Tuning a nanobody against zebrafish Wdr83

The target is WD repeat domain-containing protein 83 (Wdr83) from Danio rerio, and the binder is a nanobody. All structures and outcomes here are computed rather than measured, so real binding may differ.

Target sequence: MAFPQPRPQAPQLPQHLWRTVDCQQGAVRAVRFNADGNYLLTCGSDKSLKLWSVSRGTLLKTYSGHGYEVLDADGSYDNSQLCSCSSDKTVILWDVASGQVTRKLRGHAGKVNCVQFNEEATVMLSGSIDGTVRCWDTRSRRMEPIQILDESQDGISSLKVSEHELLTGSVDGRVRRYDLRMGQLQVDYIGSPITCVCFSRDGQCTLSSSLDSTVRLLDKSTGEMLGEYSGHVNKGYKLDCCLTDKDTHVLSCSEDGHVYYWDLVEGSLTLKLPVGKAVVQSLSFHPTEPRLLTSMEGRVQVWGAEPEDAAENES

Starting nanobody: QVQLVETGGGLVQPGGSLRLSCTASGFTFSTYAMNWVRQAPGKGLEWLSGISSGGSYTSYADSVKGRFTISRDNAKNTLYLQMNSLQPDDTAVYFCARDLSGWSPYGTYFDYWGQGTQVTVSS

Predicted complex (target, then binder):
Amino acid sequence: MAFPQPRPQAPQLPQHLWRTVDCQQGAVRAVRFNADGNYLLTCGSDKSLKLWSVSRGTLLKTYSGHGYEVLDADGSYDNSQLCSCSSDKTVILWDVASGQVTRKLRGHAGKVNCVQFNEEATVMLSGSIDGTVRCWDTRSRRMEPIQILDESQDGISSLKVSEHELLTGSVDGRVRRYDLRMGQLQVDYIGSPITCVCFSRDGQCTLSSSLDSTVRLLDKSTGEMLGEYSGHVNKGYKLDCCLTDKDTHVLSCSEDGHVYYWDLVEGSLTLKLPVGKAVVQSLSFHPTEPRLLTSMEGRVQVWGAEPEDAAENES
Amino acid sequence: QVQLVETGGGLVQPGGSLRLSCTASGFTFSTYAMNWVRQAPGKGLEWLSGISSGGSYTSYADSVKGRFTISRDNAKNTLYLQMNSLQPDDTAVYFCARDLSGWSPYGTYFDYWGQGTQVTVSS
């Protein structure tokens, strides 16, 4: 048995390119890990949704049925269903294995910017430039939404579901948090059109990005701003932001071809990751590991904290 | 087919005011951010102001901030520009323009334009 040796503590930030995927979908508007992080979804301006193996980098299935660009997608945690939304004003529920459309849901009056399953995959939630969030029952054959949330004064750009909570970002400059069990609503005013929202991994904070090229971290319970992160470019695109797998850093896409990393607590720029020379449109962070997906034009890249297949060449 | 038609231009004296209108048809107006852009004689295009699809957020170029006000009436499919304290260098053709993405009020990219309305500021 070899004696274990202590390793220097390395940064746990995905900065090493592992894989490049040429998606053949036109521009990739959104890239998303599935719930377990073993698969990824690509939303194409060519109207297609594709499912890929992260580890192999290979295409598993193409989902065709949208009439215009696919803008967002999500996988159920049991990997049996996908949902997607599009500039064609629809939400589609797909059966993963067969690739067939289970439901094509109409009702939004404009582009549907975001979509996600709830935890149990019993409901899909969609947000549209029409200013509404619509809730759809995945188990019912009815084609009408079970609820419409219309508190926003302008378009919905992003939504995230965590347990019984729904977080939404609006062009009206507000982040809204709904308690879906109790029917309560909390509103945090940011003051600039919101492009992306998410929860921290510990569930105690919310993160938002906005068109003033600023990402903000708020205390969920009080609404107080805990951090503010800038230096990137976000002026005209719905760009993604997120937190790392352990809530150590804040990330943002940028129109200058980089992904920016800031230390969560200090607020200082830690890394400016060069992805390319075009808008970095979307990113997704692995649920439990320091692994990042980026999209830029028709290319998706997978990034890890160490070089892939890094050998421990200590000899 | 998308149409944008500007009206309300004309001749005005320095210090005067005008209100421009832009009537939209052929698309769902209320789901698109809209913009005003002008072109002075012999010059390039200058973005002036943008407004979000629901009207809740507005933005202005520094050259017109405080003097111009953008607004919209989604029930009438109409975009407005109220121009106050006009000066001779505001003389231009004024266009309304639709945001390419539909949701950004910062005037980054446009896919459709009106034919323009002439504004002349002269004593």
């Amino acid at each position: 048995m070899a004696f274990p040796q202590p390793r220097p503590q390395a940064p746990q930030l995905p900065q090493h390119l592992w894989r490049t995927v040429d998606c053949q979908q036109g521009a990739v508007r959104a890239v998303r890990f599935n719930a377990d992080g073993n698969y990824l979804l690509t939303c194409g301006s060519d109207k297609s949704l594709k499912l890929w193996s992260v580890s192999r980098g290979t295409l598993l299935k193409t989902y065709s049925g949208h009439g215009y660009e696919v803008l967002d997608a999500d996988g159920s945690y049991d990997n049996s269903q996908l949902c997607s939304c599009s500039s064609d004003k629809t939400v589609i529920l797909w059966d993963v294995a067969s690739g067939q459309v289970t439901r094509k849901l109409r009702g939004h009056a404009g582009k549907v910017n975001c979509v996600q399953f709830n935890e149990e995959a019993t409901v899909m939630l969609s947000g549209s430039i029409d200013g509404t969030v619509r809730c759809w029952d995945t188990r019912s054959r009815r084609m009408e939404p079970i609820q419409i949330l219309d508190e926003s004064q302008d378009g919905i750009s992003s939504l995230k579901v965590s347990e019984h909570e729904l977080l939404t970002g609006s062009v009206d400059g507000r982040v809204r948090r709904y308690d879906l069990r109790m029917g309560q609503l909390q509103v945090d005013y940011i003051g600039s059109p919101i492009t992306c929202v998410c929860f921290s991994r510990d569930g105690q904070c919310t993160l938002s990005s906005s068109l003033d090229s600023t990402v903000r971290l708020l205390d969920k319970s009080t609404g107080e701003m805990l951090g503010e992160y800038s230096g990137h470019v976000n002026k005209g695109y719905k760009l993604d932001c997120c937190l790392t797998d352990k809530d150590t850093h804040v990330l943002s896409c940028s129109e200058d071809g980089h992904v920016y990393y800031w230390d969560l607590v200090e607020g200082s720029l830690t890394l400016k990751l060069p992805v390319g020379k075009a808008v970095v449109q979307s990113l997704s962070f692995h649920p439990t590991e320091p692994r990042l997906l980026t999209s830029m034009e028709g290319r998706v890249q997978v990034w890890g904290a160490e070089p892939e297949d890094a050998a421990e060449n200590e000899s | 087919q998308v149409q944008l038609v500007e009206t309300g231009g004309g001749l005005v004296q320095p210090g005067g005011s005008l209100r421009l209108s832009c009537t939209a048809s052929g698309f769902t107006f209320s789901t698109y951010a809209m913009n005003w852009v002008r072109q002075a004689p012999g010059k390039g295009l200058e973005w002036l102001s943008g407004i979000s699809s629901g009207g809740s957020y507005t933005s202005y170029a520094d050259s017109v901030k405080g003097r111009f006000t953008i607004s919209r009436d989604n029930a009438k499919n109409t975009l407005y520009l109220q121009m106050n304290s006009l000066q001779p260098d505001d003389t231009a053709v004024y266009f309304c323009a639709r945001d390419l993405s539909g949701w950004s009020p910062y005037g980054t990219y446009f896919d459709y334009w009106g034919q323009g309305t002439q504004v002349t500021v002269s004593s």

Numbering is sequential along each chain, with no antibody scheme. Residues belong to the binder unless marked as the target's.

The starting design, our first baseline, sits mostly on target loops. In CDR1, T31 rests against target I129. In CDR2, the stretch from S52 to S56 surrounds target D154 with hydrogen bonds, and Y57 lies against target S192 and P193. In CDR3, W103 spans target I129, S157, V171 and K238, while S104, P105, Y106 and Y109 cover a patch that includes target P193, L211, G236 and Y237.

1. S52K+W103E leaves predicted affinity about the same. The nanobody, however, adopts a different pose. K52 lies against target Y68, where serine bonded to target D154. E103 trades the tryptophan's broad packing for a salt bridge to target R29 and contacts with target Y237, K238 and Q281. Because the pose differs, this says little about how the original site tolerates these charges. The baseline is kept.

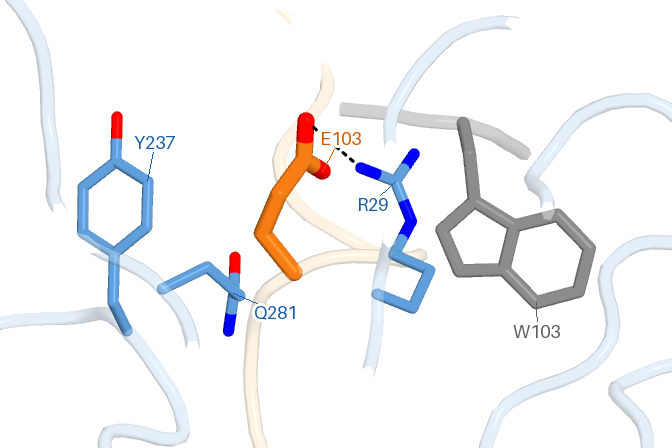
W103E with target R29, Y237 and Q281, the old binder laid onto the new pose; the old side chain is gray, the new one orange and target residues blue. Each close-up shows one of several predicted models, with close polar atoms joined by dashes; the text follows the consensus of the predictions, so the two can differ.

2. With S56T+W103S+S104E, predicted binding is weaker. T56 preserves the serine's contacts, but S103 replaces the indole's packing with a backbone hydrogen bond to target K111. E104 meets target Y237, and the pose shifts. Losing the large aromatic surface is a plausible cause, though it is not tested alone. The variant is dropped.

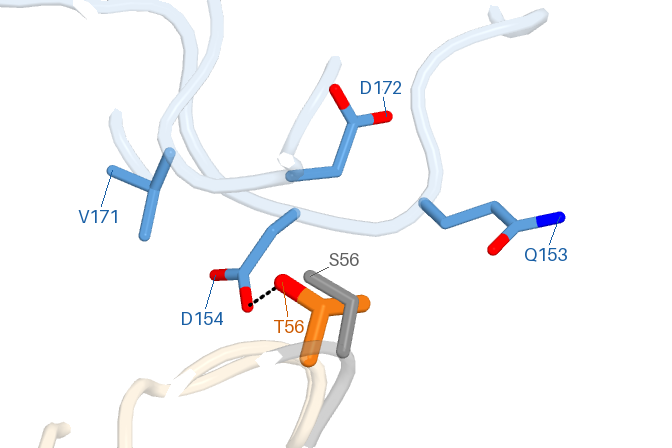
S56T with target Q153, D154, V171 and D172.

3. A33W+S56T+Y109S is expected to be a far stronger binder. W33 reaches target V171, where alanine made no lasting contact. T56 keeps the hydrogen bonds to target D154, S109 gives up target Y237, and T31 gains target A109 and D130. Covering a nonpolar valine with an indole may explain the gain, but the credit belongs to the group, which becomes the baseline.

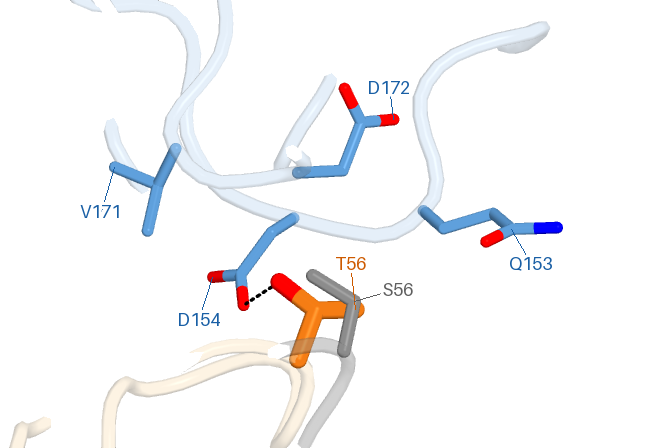
S56T beside target Q153, D154, V171 and D172.

4. S104E alone makes little difference to predicted affinity. Serine only grazed target G236, whereas glutamate lies against target G236 and Y237 and hydrogen-bonds to the backbone of target K238. Meanwhile W103 loses target S157 and V171, so gains and losses may cancel. The baseline keeps S104.

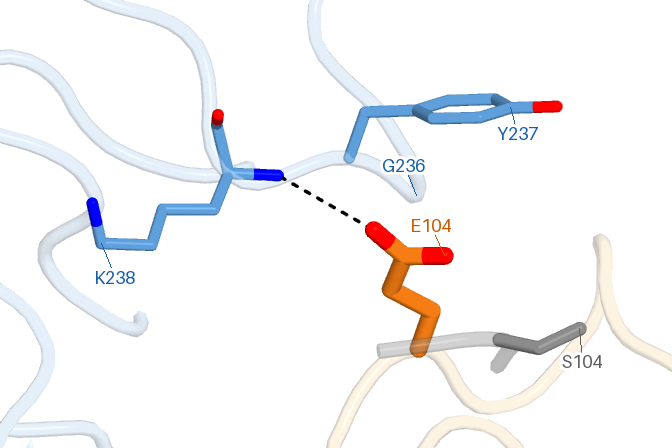
S104E with target G236, Y237 and K238.

5. Predicted affinity increases with L100P+G102E+Y106F. Where glycine offered no side chain, E102 forms a salt bridge with target K111, hydrogen-bonds to target N113 and leans on target I129. P100 makes a backbone hydrogen bond to target K111 as S101 loses one. F106 has no steady partner, and the tyrosine only brushed target K235. Pairing a carboxylate with the lysine is an attractive explanation, though G102E is not isolated. All three substitutions are carried forward.

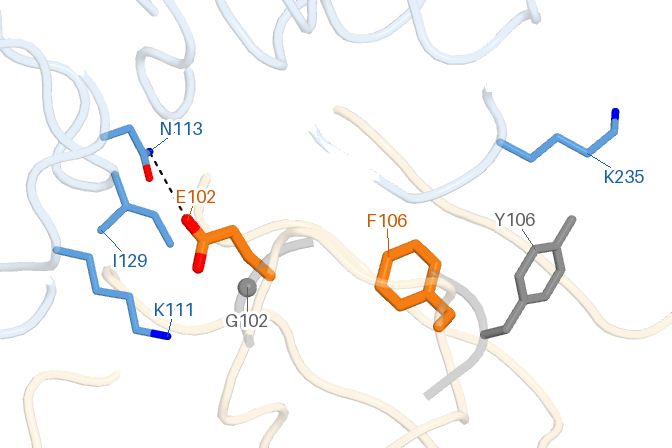
G102E and Y106F with target K111, N113, I129 and K235.

6. T28E+S30R+S104E+P105M+G107S is expected to bind about as well as the baseline. R30 gains a hydrogen bond to the backbone of target D130, and E104 a salt bridge with target R29. M105 touches target L211 and G236, where proline covered target G236 and Y237. E28 and S107 add no contact. T31 loses target I129 and W103 loses target T195 and L211, perhaps offsetting the gains. The baseline stands.

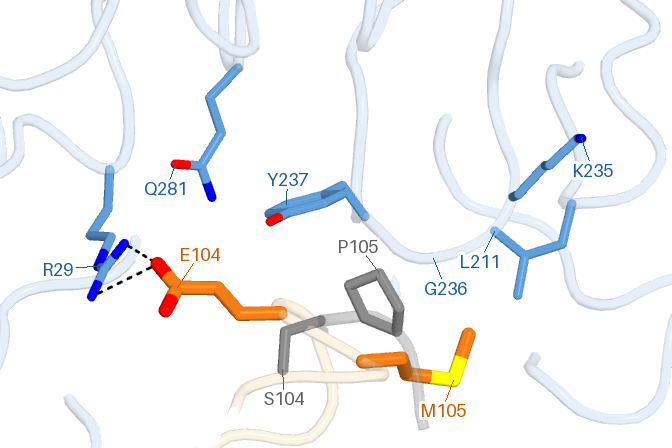
P105M and S104E with target R29, L211, K235, G236, Y237 and Q281.

7. For D99L+S104E+P105M, predicted affinity decreases. Position 99 has no stable target contact before or after. E104 moves against target Y237, and M105 takes over the backbone bond to target G236. Elsewhere, P100 loses its bond to target K111, and E102 comes close to target E69. A rearranged loop that brings negative charges together could account for the result. None of these substitutions is kept.

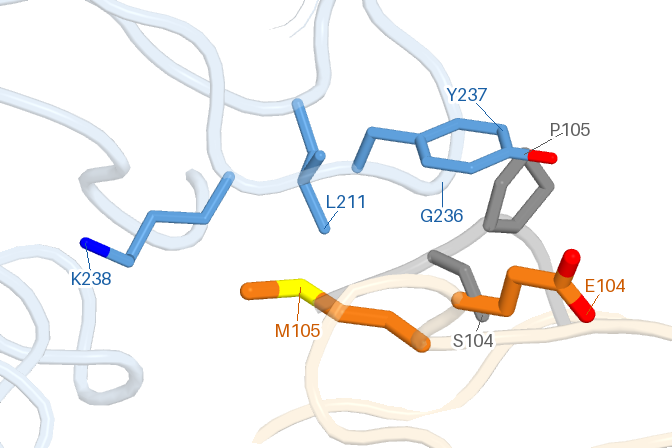
P105M and S104E with target L211, G236, Y237 and K238, the old binder laid onto the new pose.

8. Predicted binding is essentially unchanged by T28I+S30R+S104E. I28 makes fuller contact with target A109 than threonine did, and R30 again bonds to the backbone of target D130. Against that, position 104 loses its backbone bond to target G236, and T31 leaves target I129. The exchange appears even, and the baseline stays.

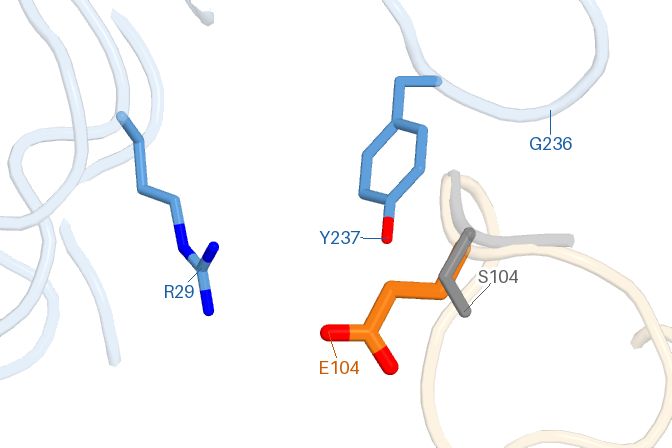
S104E with target R29, G236 and Y237.

9. F106Y, a return to the starting residue, gives weaker predicted binding. Yet tyrosine hydrogen-bonds to target R29 and Q281 and lies against target Y237, where phenylalanine held no lasting contact. At the same time, S104 and P105 both lose their hold on target G236, and T31 loses target I129. The hydroxyl may draw the loop away from a more favorable seat, so a residue's own contacts can be a poor guide to the whole design. F106 stays.

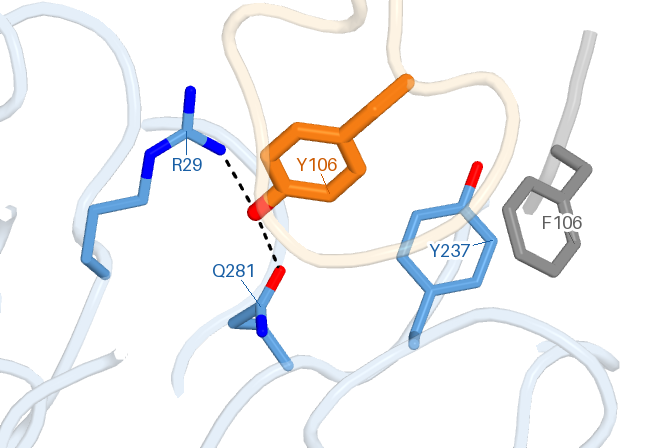
F106Y with target R29, Y237 and Q281, the old binder laid onto the new pose.

10. S30R+S101D+S104E gives stronger predicted binding. The contacts do not readily explain it. R30 only skims target A109 and D130, D101 skims target R29 and K111, and E104 keeps the serine's backbone bond to target G236. E102 and W103 even shed some contacts. Added negative charge near target R29 and K111 may help. S101D is the new element relative to variants 6 and 8, but those carried other substitutions too, so its role is uncertain. This variant becomes the baseline.

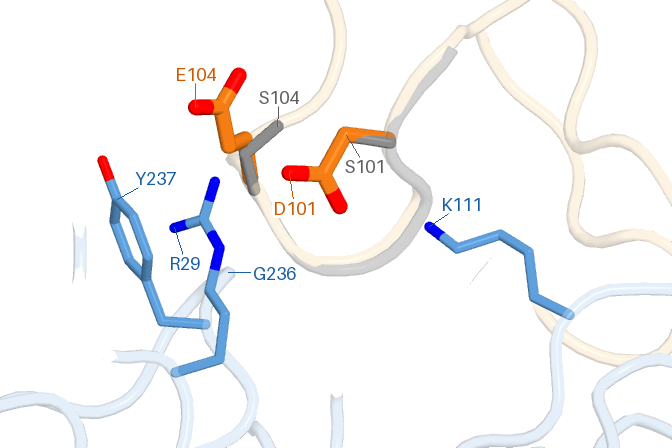
S104E and S101D with target R29, K111, G236 and Y237.

11. With S59Y+D99L, predicted affinity holds about level. Neither position engages the target in either form, but CDR3 adjusts. E104 swaps its backbone bond to target G236 for a salt bridge with target R29, and W103 regains target T195 and L211. E102 loses target I129, and P105 loses target Y237. The pair is not adopted.

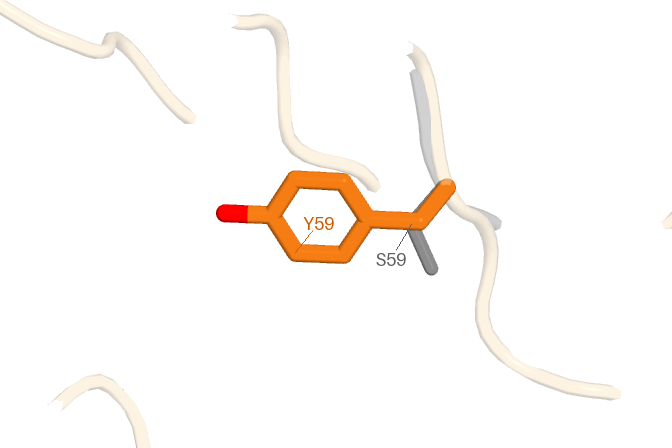
S59Y, with no target residue close enough to be drawn.

12. G107S has no appreciable effect on predicted binding. Neither glycine nor serine holds a target contact. D101 gains a salt bridge with target R29 and W103 picks up target T195 and L211, while E104 and P105 let go of target G236. This looks like another balanced trade, and G107 is retained.

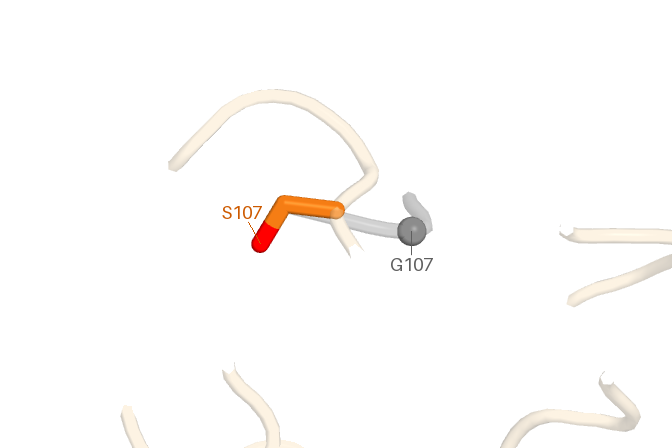
G107S, with no target residue near enough to show.

13. P105M+G107S is expected to be a weaker binder. Proline sat against target G236 and Y237, whereas methionine only brushes target L211, K235 and G236. E104 loses its backbone bond, and both T31 and E102 leave target I129. Since G107S alone was neutral, suspicion falls on the methionine. The baseline is unchanged.

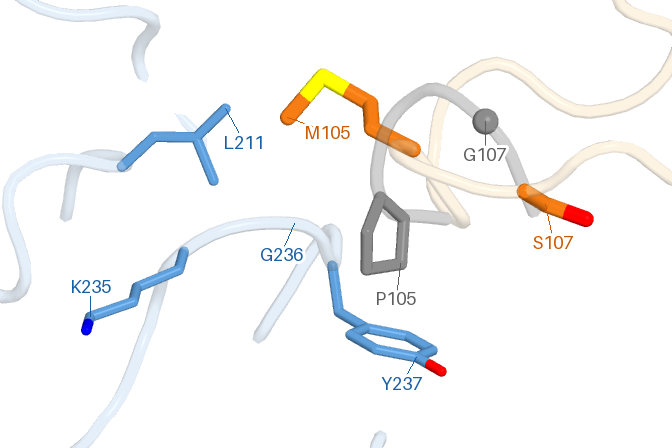
P105M and G107S with target L211, K235, G236 and Y237.

14. With P105M alone, predicted affinity decreases. Methionine finds no steady partner in place of target G236 and Y237. W103 gains contacts, but T31 loses target I129 and Y57 loses target L211. Proline's rigid ring probably helps seat the loop, although variant 6 suggests that other substitutions can compensate for its loss. P105 is kept.

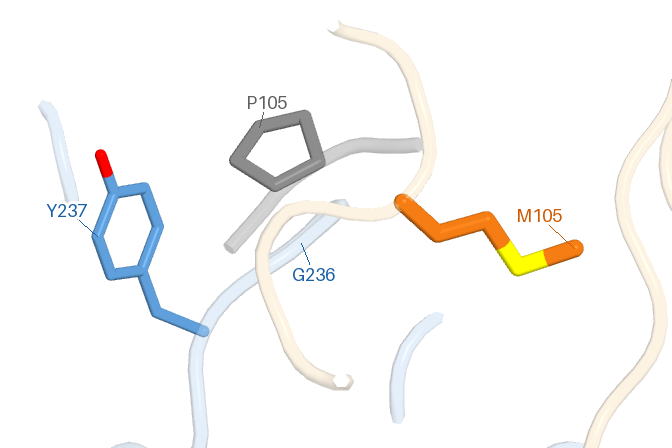
P105M with target G236 and Y237.

The best design overall is variant 10, which carries S30R+A33W+S56T+L100P+S101D+G102E+S104E+Y106F+Y109S. It is expected to be a far stronger binder than the starting nanobody, and its interface is predicted with confidence.

Final sequence: QVQLVETGGGLVQPGGSLRLSCTASGFTFRTYWMNWVRQAPGKGLEWLSGISSGGTYTSYADSVKGRFTISRDNAKNTLYLQMNSLQPDDTAVYFCARDPDEWEPFGTSFDYWGQGTQVTVSS

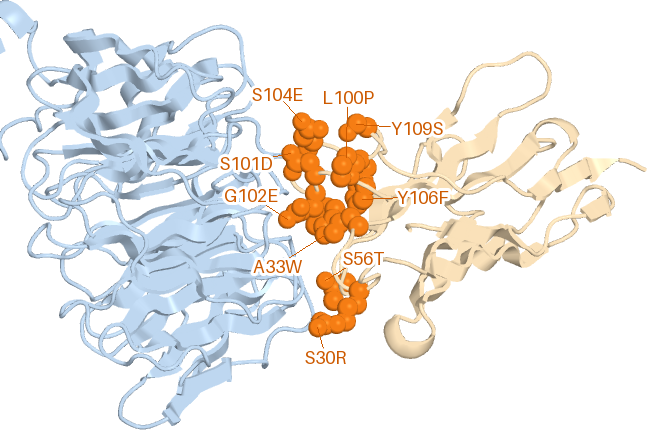
The whole final complex, with the target pale blue, the binder pale orange and the side chains that differ from the start as orange spheres.

The predictions favor a binder that surrounds target D154 with small hydroxyl side chains and backbone hydrogen bonds from positions 52 to 56, with T31 resting on target A109, G110, I129 and D130. They favor large aromatics over the nonpolar surface: W33 and W103 on target V171, and Y57 on target P193 and L211. In CDR3 they favor acidic side chains, with E102 paired to target K111, and a loop seated on target G236 and Y237 through the backbone of position 104 and the ring of P105.

Single substitutions support P105 and F106 directly, while the other preferences are inferred from grouped substitutions or persistent contacts. The predictions argue against methionine at 105, tyrosine at 106 and, less certainly, serine at 103 or bringing E102 near target E69. New polar contacts to target R29 bring no predicted gain when they cost contacts elsewhere in the interface.